Variants of a minibinder against bacterial 5-hydroxyisourate hydrolase

The target is bacterial 5-hydroxyisourate hydrolase: MATATSVSTHILDTSLGRPAPGVPVELSVRPAGGADWAAHAASRTDPDGRCKDLPALPEGTTHVRLRFETESRGPFFPEVTVVFAVEPGEHYHVPLLLTPFGYSVYRGS

The starting design, a 72-residue minibinder, is the first baseline: HHHHNYTPAQLEEMADETFDIVDSAQHLKANGLLGRMRRVVRYAREQLEEYAEEGDPAITRELAREINEVAQ

This is the structural model for those sequences.
């Protein structure tokens, strides 16, 4: 059986140095060729600020979109949306490091 | 505080969380965001202290080393 492609995230408020629990996270997927985004999962960060139980991506997925509903963390960023490319059979841990007026998103180790 | 008796699964999650926090601190340091890095390191140390009460000593030692390295 082929190993499924998977995604996890972790939200830290880096102005406080603490996790951001309870943030809604939406995961959408698409295949190559510019097709519309398909909603795949909706979750919330846990008490540790993690979202690690997102279901595996459908076969043929080439791009992922994470939408973070960050209004509860401050008014300047009511949401943060990140799109990235994926390859079959890999795991993508993609943290959001958030402050009131800035954020960083990267692929973690 | 002595409210413990973590399951093996809970300890694994605590270690994973601490490794993720260290990774984020390393990212902040690499990007010159030293104030934010230091705040995240403080949280990583808190998490490690909790883990270490019942966790694997080898993992505790590894996390301590990584935390100290990023904090320099």
């Amino acid at each position: 059986m082929a190993t499924a492609t998977s995604v996890s995230t972790h939200i830290l408020d880096t102005s406080l140095g603490r996790p951001a629990p309870g943030v809604p996270v939406e995961l959408s997927v698409r295949p190559a060729g510019g097709a519309d985004w398909a909603a795949h999962a909706a979750s919330r960060t846990d008490p540790d600020g993690r979202c690690k139980d997102l279901p595996a991506l459908p076969e043929g997925t080439t791009h992922v979109r994470l939408r973070f509903e960050t209004e509860s963390r401050g008014p300047f960023f009511p949401e943060v949306t990140v799109v990235f490319a994926v390859e079959p059979g890999e795991h993508y841990h993609v943290p959001l490091l958030l402050t009131p007026f800035g954020y960083s998103v990267y692929r973690g180790s | 505080h002595h409210h413990h008796n973590y399951t093996p699964a809970q300890l694994e999650e605590m270690a994973d969380e601490t490794f993720d926090i260290v990774d984020s601190a390393q990212h902040l340091k690499a990007n010159g965001l030293l104030g934010r890095m230091r705040r995240v390191v403080r949280y990583a140390r808190e998490q490690l202290e909790e883990y270490a009460e019942e966790g694997d000593p080898a993992i505790t030692r590894e996390l301590a080393r990584e935390i100290n390295e990023v904090a320099q």

Every structure and every change in binding described here is a computed prediction, not a measurement.

Trial 1 is L28->F, in the binder's first helix. Here's my read: probably a large loss in predicted affinity. The leucine rests against target T14 and L97, whereas with phenylalanine the binder cannot be placed reliably on the target. The ring may be too bulky for the space the leucine fills.

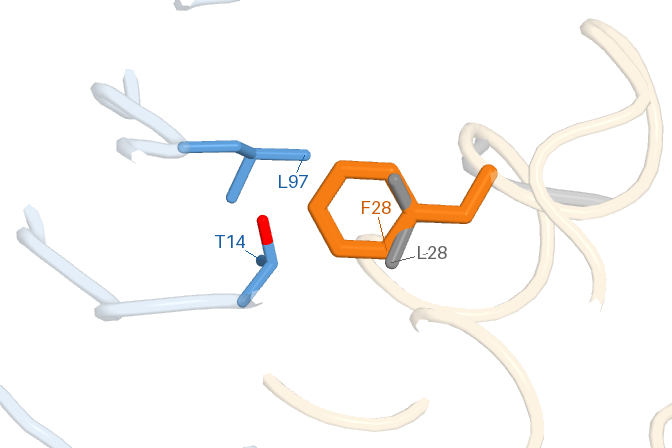
L28->F laid onto the baseline's pose, with the old side chain in gray, the new one in orange and target T14 and L97 in blue. These views use one predicted model apiece and draw its polar contacts as dashes; the text goes by what most predictions agree on, which may be fewer bonds.

Trial 2 is I21->R, also in helix 1. Versus the baseline, this variant is predicted to be much the weaker binder. The isoleucine only grazes target H10, yet arginine leaves the complex without a dependable arrangement. A position with little contact may still lack room for a long, charged side chain.

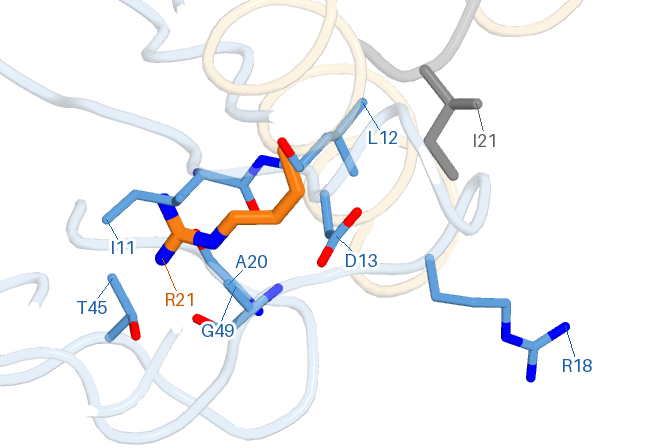
I21->R laid onto the baseline's pose, with target residues including L12, D13 and R18.

Trial 3 moves to helix 2. The R36->V variant, set against the baseline, is modelled as a far weaker binder. Arginine lies against target T14 and T99, while valine reaches only T14, which suggests that length matters here. Binder E17 also loses its salt bridge to target R50, and binder L28 its contact with target T14.

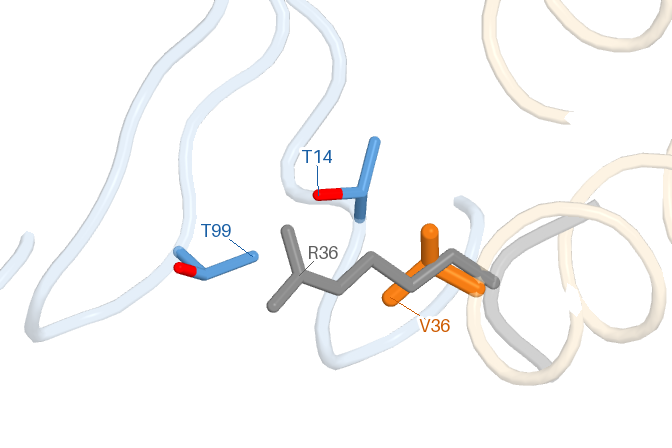
R36->V with target T14 and T99.

Trial 4 is R42->A, in helix 2. My read is probably no real difference in predicted affinity. The arginine just brushes target L16 and alanine makes no lasting contact, so there seems little to lose. The baseline stays as it is.

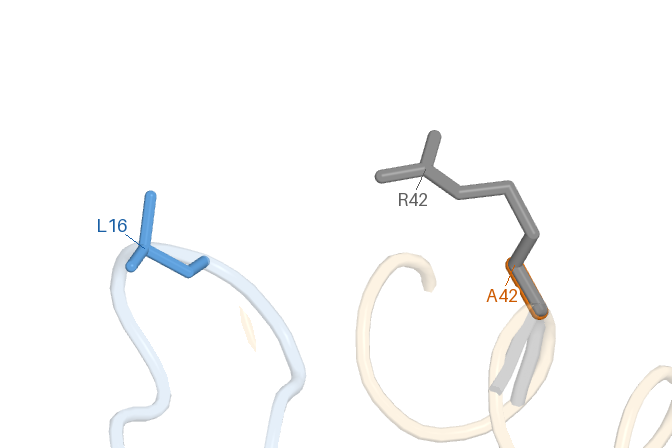
R42->A with target L16.

Trial 5 is H27->L, in helix 1. Versus the baseline, this variant is expected to bind far more weakly. Histidine hydrogen-bonds to target S104 and leans on target Y106, and with leucine no trustworthy bound structure emerges. Leucine offers neither a polar group nor a flat ring, and this trial cannot tell which absence matters.

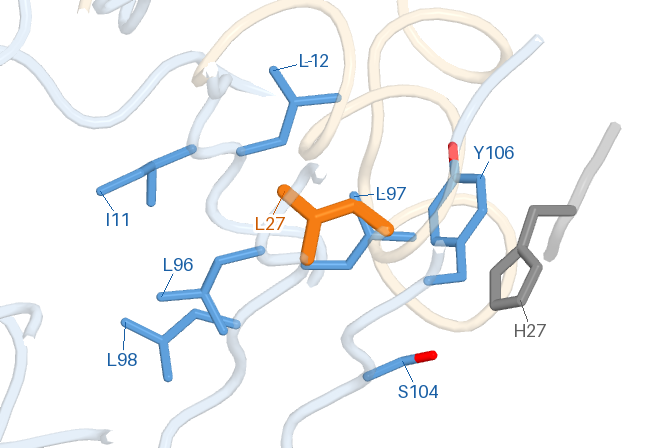
H27->L laid onto the baseline's pose, with target residues including L97, S104 and Y106.

Trial 6 stays in helix 1. The D20->S variant, set against the baseline, is predicted to be a roughly equivalent binder. Aspartate forms a salt bridge with target R50 and touches target H93. Serine instead hydrogen-bonds to target H10 and H93, which plausibly makes up for the lost charge pair. The baseline keeps D20.

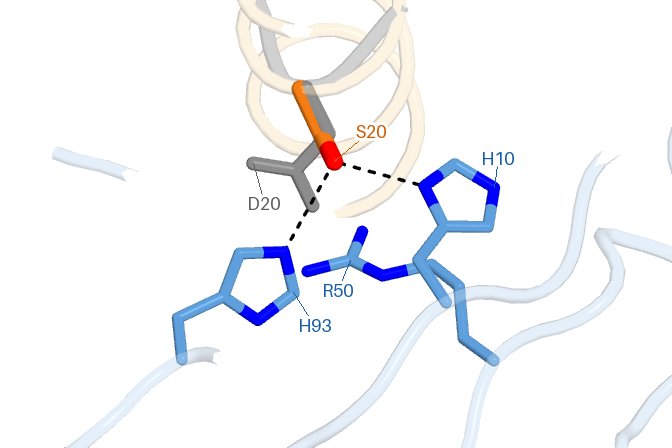
D20->S with target H10, R50 and H93.

Trial 7 is S24->L, one turn further along helix 1. Here's my read: probably a large drop in computed affinity. Serine touches target L97 and hydrogen-bonds to target Y106. Leucine keeps the first contact and adds target L12, but gives up the hydrogen bond. Meanwhile binder E17 loses its links to target H10 and D48 and its salt bridge to target R50, pairing with target K52 instead. The extra bulk may be shifting the helix.

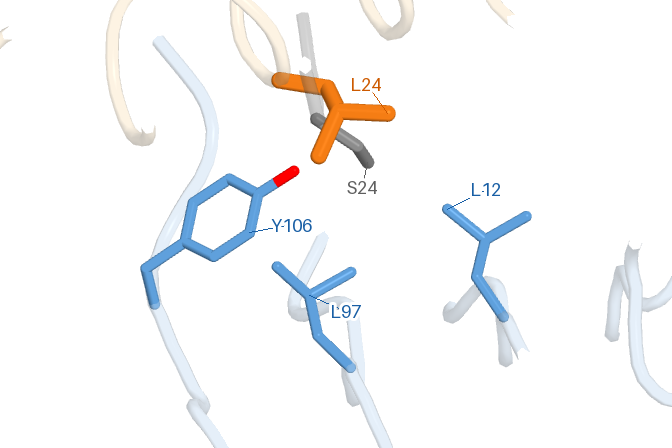
S24->L with target L12, L97 and Y106.

Trial 8 is D20->E. Versus the baseline, this variant is modelled as much the weaker binder. Like aspartate, glutamate forms a salt bridge with target R50, and it also lies against that residue and hydrogen-bonds to target H93. These contacts do not explain the loss, though the tolerance of serine suggests that shortness matters more here than charge.

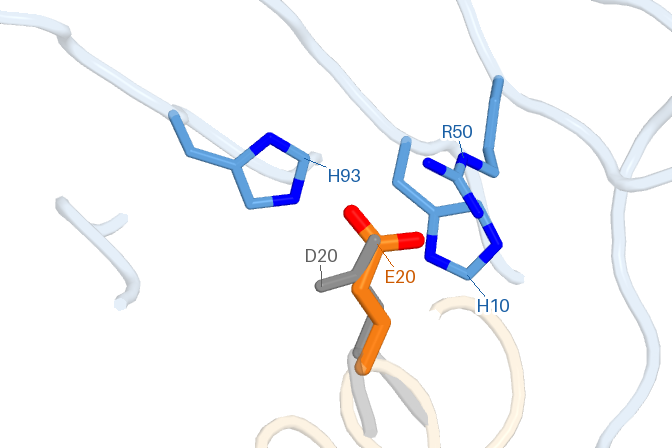
D20->E with target H10, R50 and H93.

Trial 9 is E17->F, in helix 1. The variant, set against the baseline, is predicted to be a stronger binder of the target. Glutamate hydrogen-bonds to target H10 and pairs with target R50, but holds its negative charge close to that of target D48. Phenylalanine still lies against D48 and R50, and removing the repulsion may outweigh the lost polar bonds. Elsewhere, binder I21 and V40 gain contact with target L12 and binder S24 gains a hydrogen bond to target H10, while binder D23 loses one to target Y106. This variant becomes the baseline.

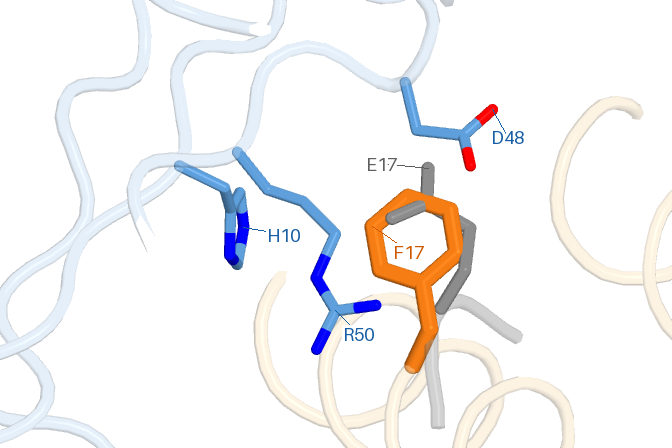
E17->F with target H10, D48 and R50.

Trial 10 is R39->T, in helix 2. My read is probably a loss in predicted affinity. Arginine stretches along a target loop, hydrogen-bonding to the backbone of T14 and S15 and touching S15 and L16. Threonine retains only the bond to T14. Added contacts from binder V40 to target T14 and from binder Y43 to target G17 apparently do not compensate.

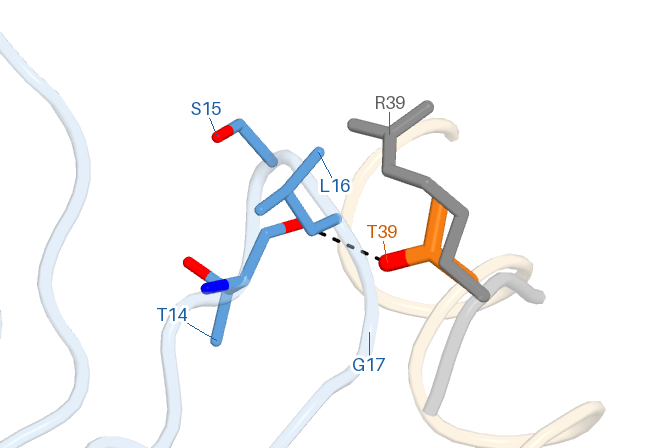
R39->T with target T14, S15, L16 and G17.

Trial 11 is R42->I. Versus the baseline, this variant is expected to be about an equally good binder. Arginine's glancing contact with target L16 goes, and isoleucine finds no regular partner. As with alanine, the side chain seems to matter little, and the baseline keeps R42.

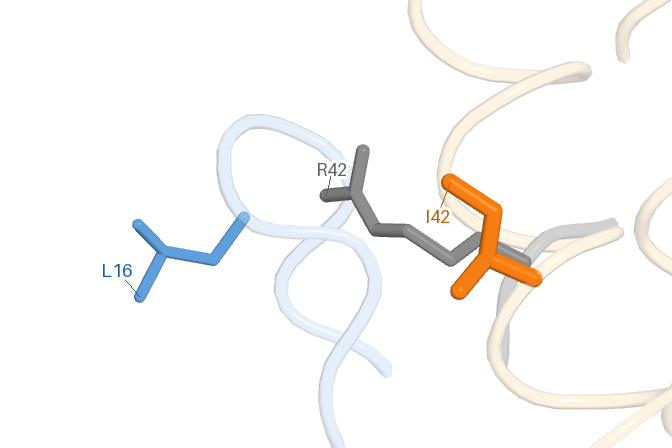
R42->I with target L16.

Trial 12 returns to helix 1. The D20->K variant, set against the baseline, is computed to be a far weaker binder. In this baseline the aspartate rests on target H93, and with lysine the binder's placement becomes uncertain. A positive charge near target R50 may hurt, but glutamate also fares badly, so excess length is the simpler shared explanation.

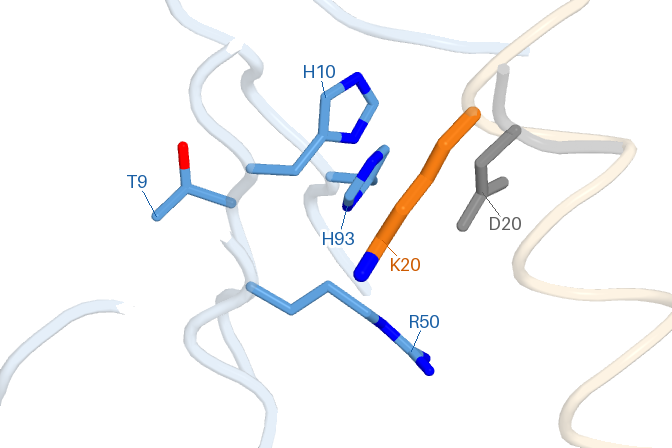
D20->K laid onto the baseline's pose, with target T9, H10, R50 and H93.

Trial 13 is F17->K. Here's my read: probably no real change in modelled affinity. Lysine keeps the ring's contacts with target D48 and R50 and adds a salt bridge to D48, while binder D20 picks up contacts with target H10 and R50. The position therefore seems not to need an aromatic ring. F17 stays in the baseline.

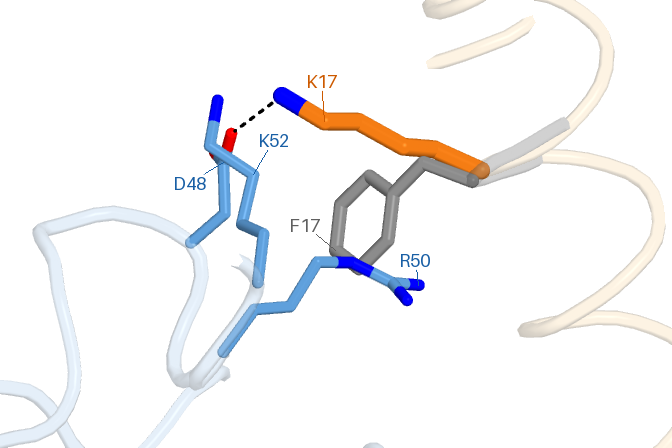
F17->K with target D48, R50 and K52.

Trial 14 is H27->F. Versus the baseline, this variant is predicted to bind about equally well. Phenylalanine gives up histidine's hydrogen bond to target S104 but sits against target L97, S104 and Y106. Together with the leucine result, this suggests that a flat ring matters more than the hydrogen bond. The baseline keeps H27.

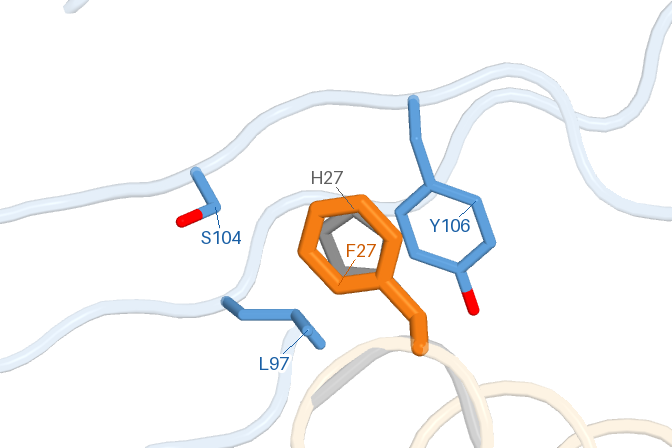
H27->F with target L97, S104 and Y106.

Trial 15 is D23->H, in helix 1. The variant, set against the baseline, is modelled as a weaker binder. Aspartate hydrogen-bonds to both the backbone and the side chain of target S109, and histidine loses the backbone bond. That looser hold may explain the result, even though binder D20 gains contact and a hydrogen bond with target H10.

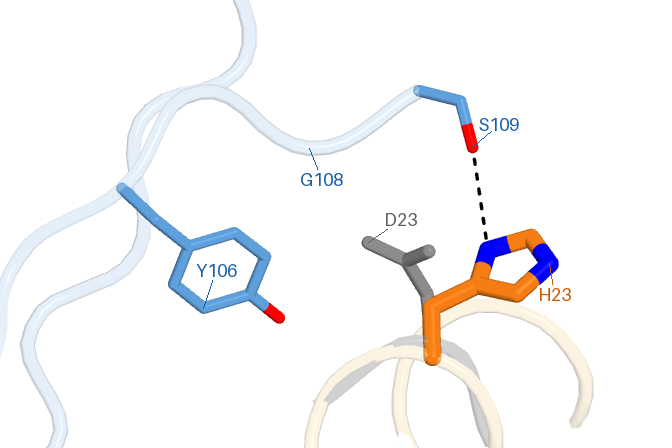
D23->H with target Y106, G108 and S109.

Trial 16 repeats R36->V, now on the baseline carrying F17. My read is probably a large loss in predicted affinity. Valine again keeps target T14 and loses target T99. This time no other contacts change, which points more directly to the missing reach to T99.

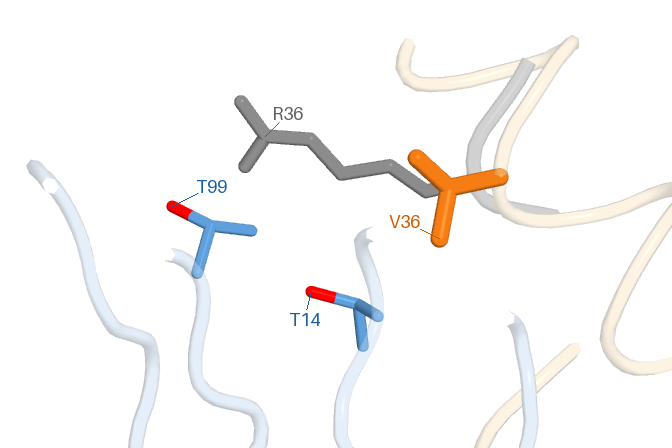
R36->V with target T14 and T99.

Trial 17 is R36->Q. Versus the baseline, this variant is predicted to be the stronger binder. Glutamine preserves arginine's contacts with target T14 and T99 and adds a hydrogen bond to T14, which binder V40 also comes to touch. It appears long enough to span both threonines, with an amide suited to their polar groups. The substitution joins F17 in the new baseline.

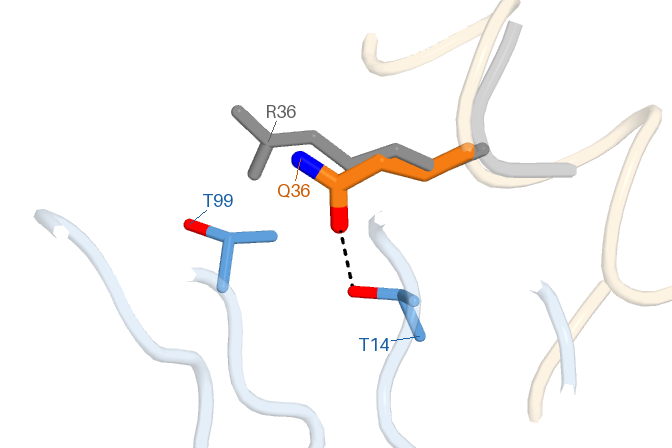
R36->Q with target T14 and T99.

Trial 18 is F17->Q. The variant, set against the baseline, is expected to be a roughly equivalent binder. Glutamine loses the contact with target D48 but stays against target R50, to which its backbone hydrogen-bonds. Binder D20 gains a hydrogen bond to target H10 and a salt bridge to R50. Aromatic, positive and neutral polar side chains thus fare alike at position 17, supporting the inference that the earlier gain comes from removing the negative charge. F17 is retained.

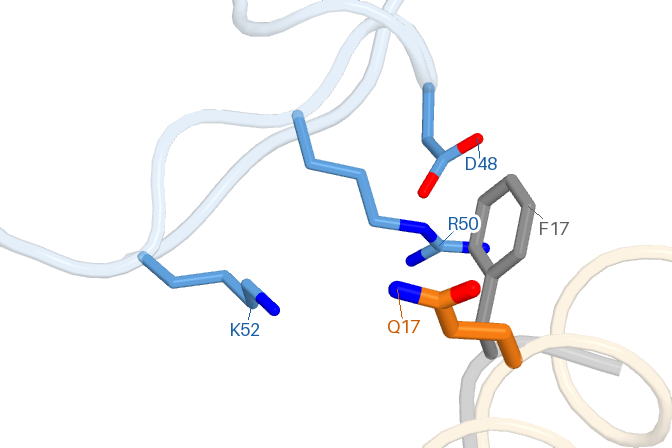
F17->Q with target D48, R50 and K52.

The best design overall is E17->F + R36->Q, which has a confidently modelled interface and is predicted to bind far better than the start: HHHHNYTPAQLEEMADFTFDIVDSAQHLKANGLLGQMRRVVRYAREQLEEYAEEGDPAITRELAREINEVAQ

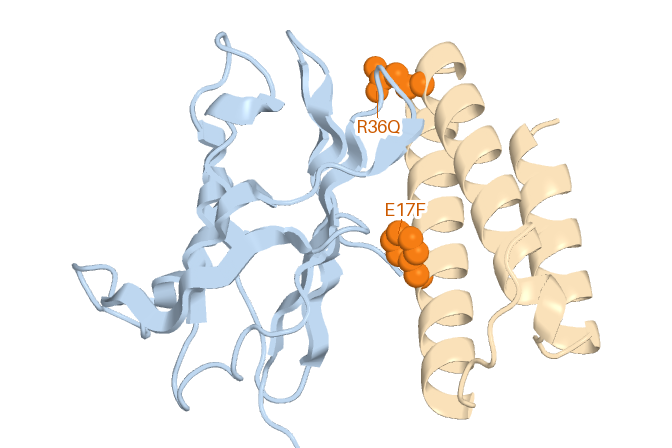
The whole final complex, with the target in pale blue, the binder in pale orange and the side chains from E17->F + R36->Q as orange spheres.

Against this target, the predictions favor a first helix with no negative charge at position 17, beside target D48. Phenylalanine, lysine and glutamine all serve there. They favor a short side chain at 20, aspartate or serine, over glutamate or lysine, and aspartate over histidine at 23, where it holds target S109. Position 24 does better with a small serine bonding to target H10 and Y106 than with leucine, and position 27 with a flat ring against Y106. Binder I21 and L28 supply aliphatic contacts to target L12 and L97, and arginine at 21 and phenylalanine at 28 are strongly disfavored.

On the second helix, the predictions favor a side chain at 36 that spans target T14 and T99, with glutamine ahead of arginine and valine far behind. At 39 they favor arginine, reaching along the backbone of target T14 and S15, over the shorter threonine. Binder V40 meets target L12 and T14, binder Y43 lies on target R18 and P19, and binder E46 pairs with R18, though no trial tests these three. Binder R42 bonds to the backbone of target L16 in the final model, yet tolerates alanine and isoleucine in earlier baselines. Overall, the predictions favor avoiding like charges and extra bulk in close quarters, while keeping the side chains that reach the target's loop around T14.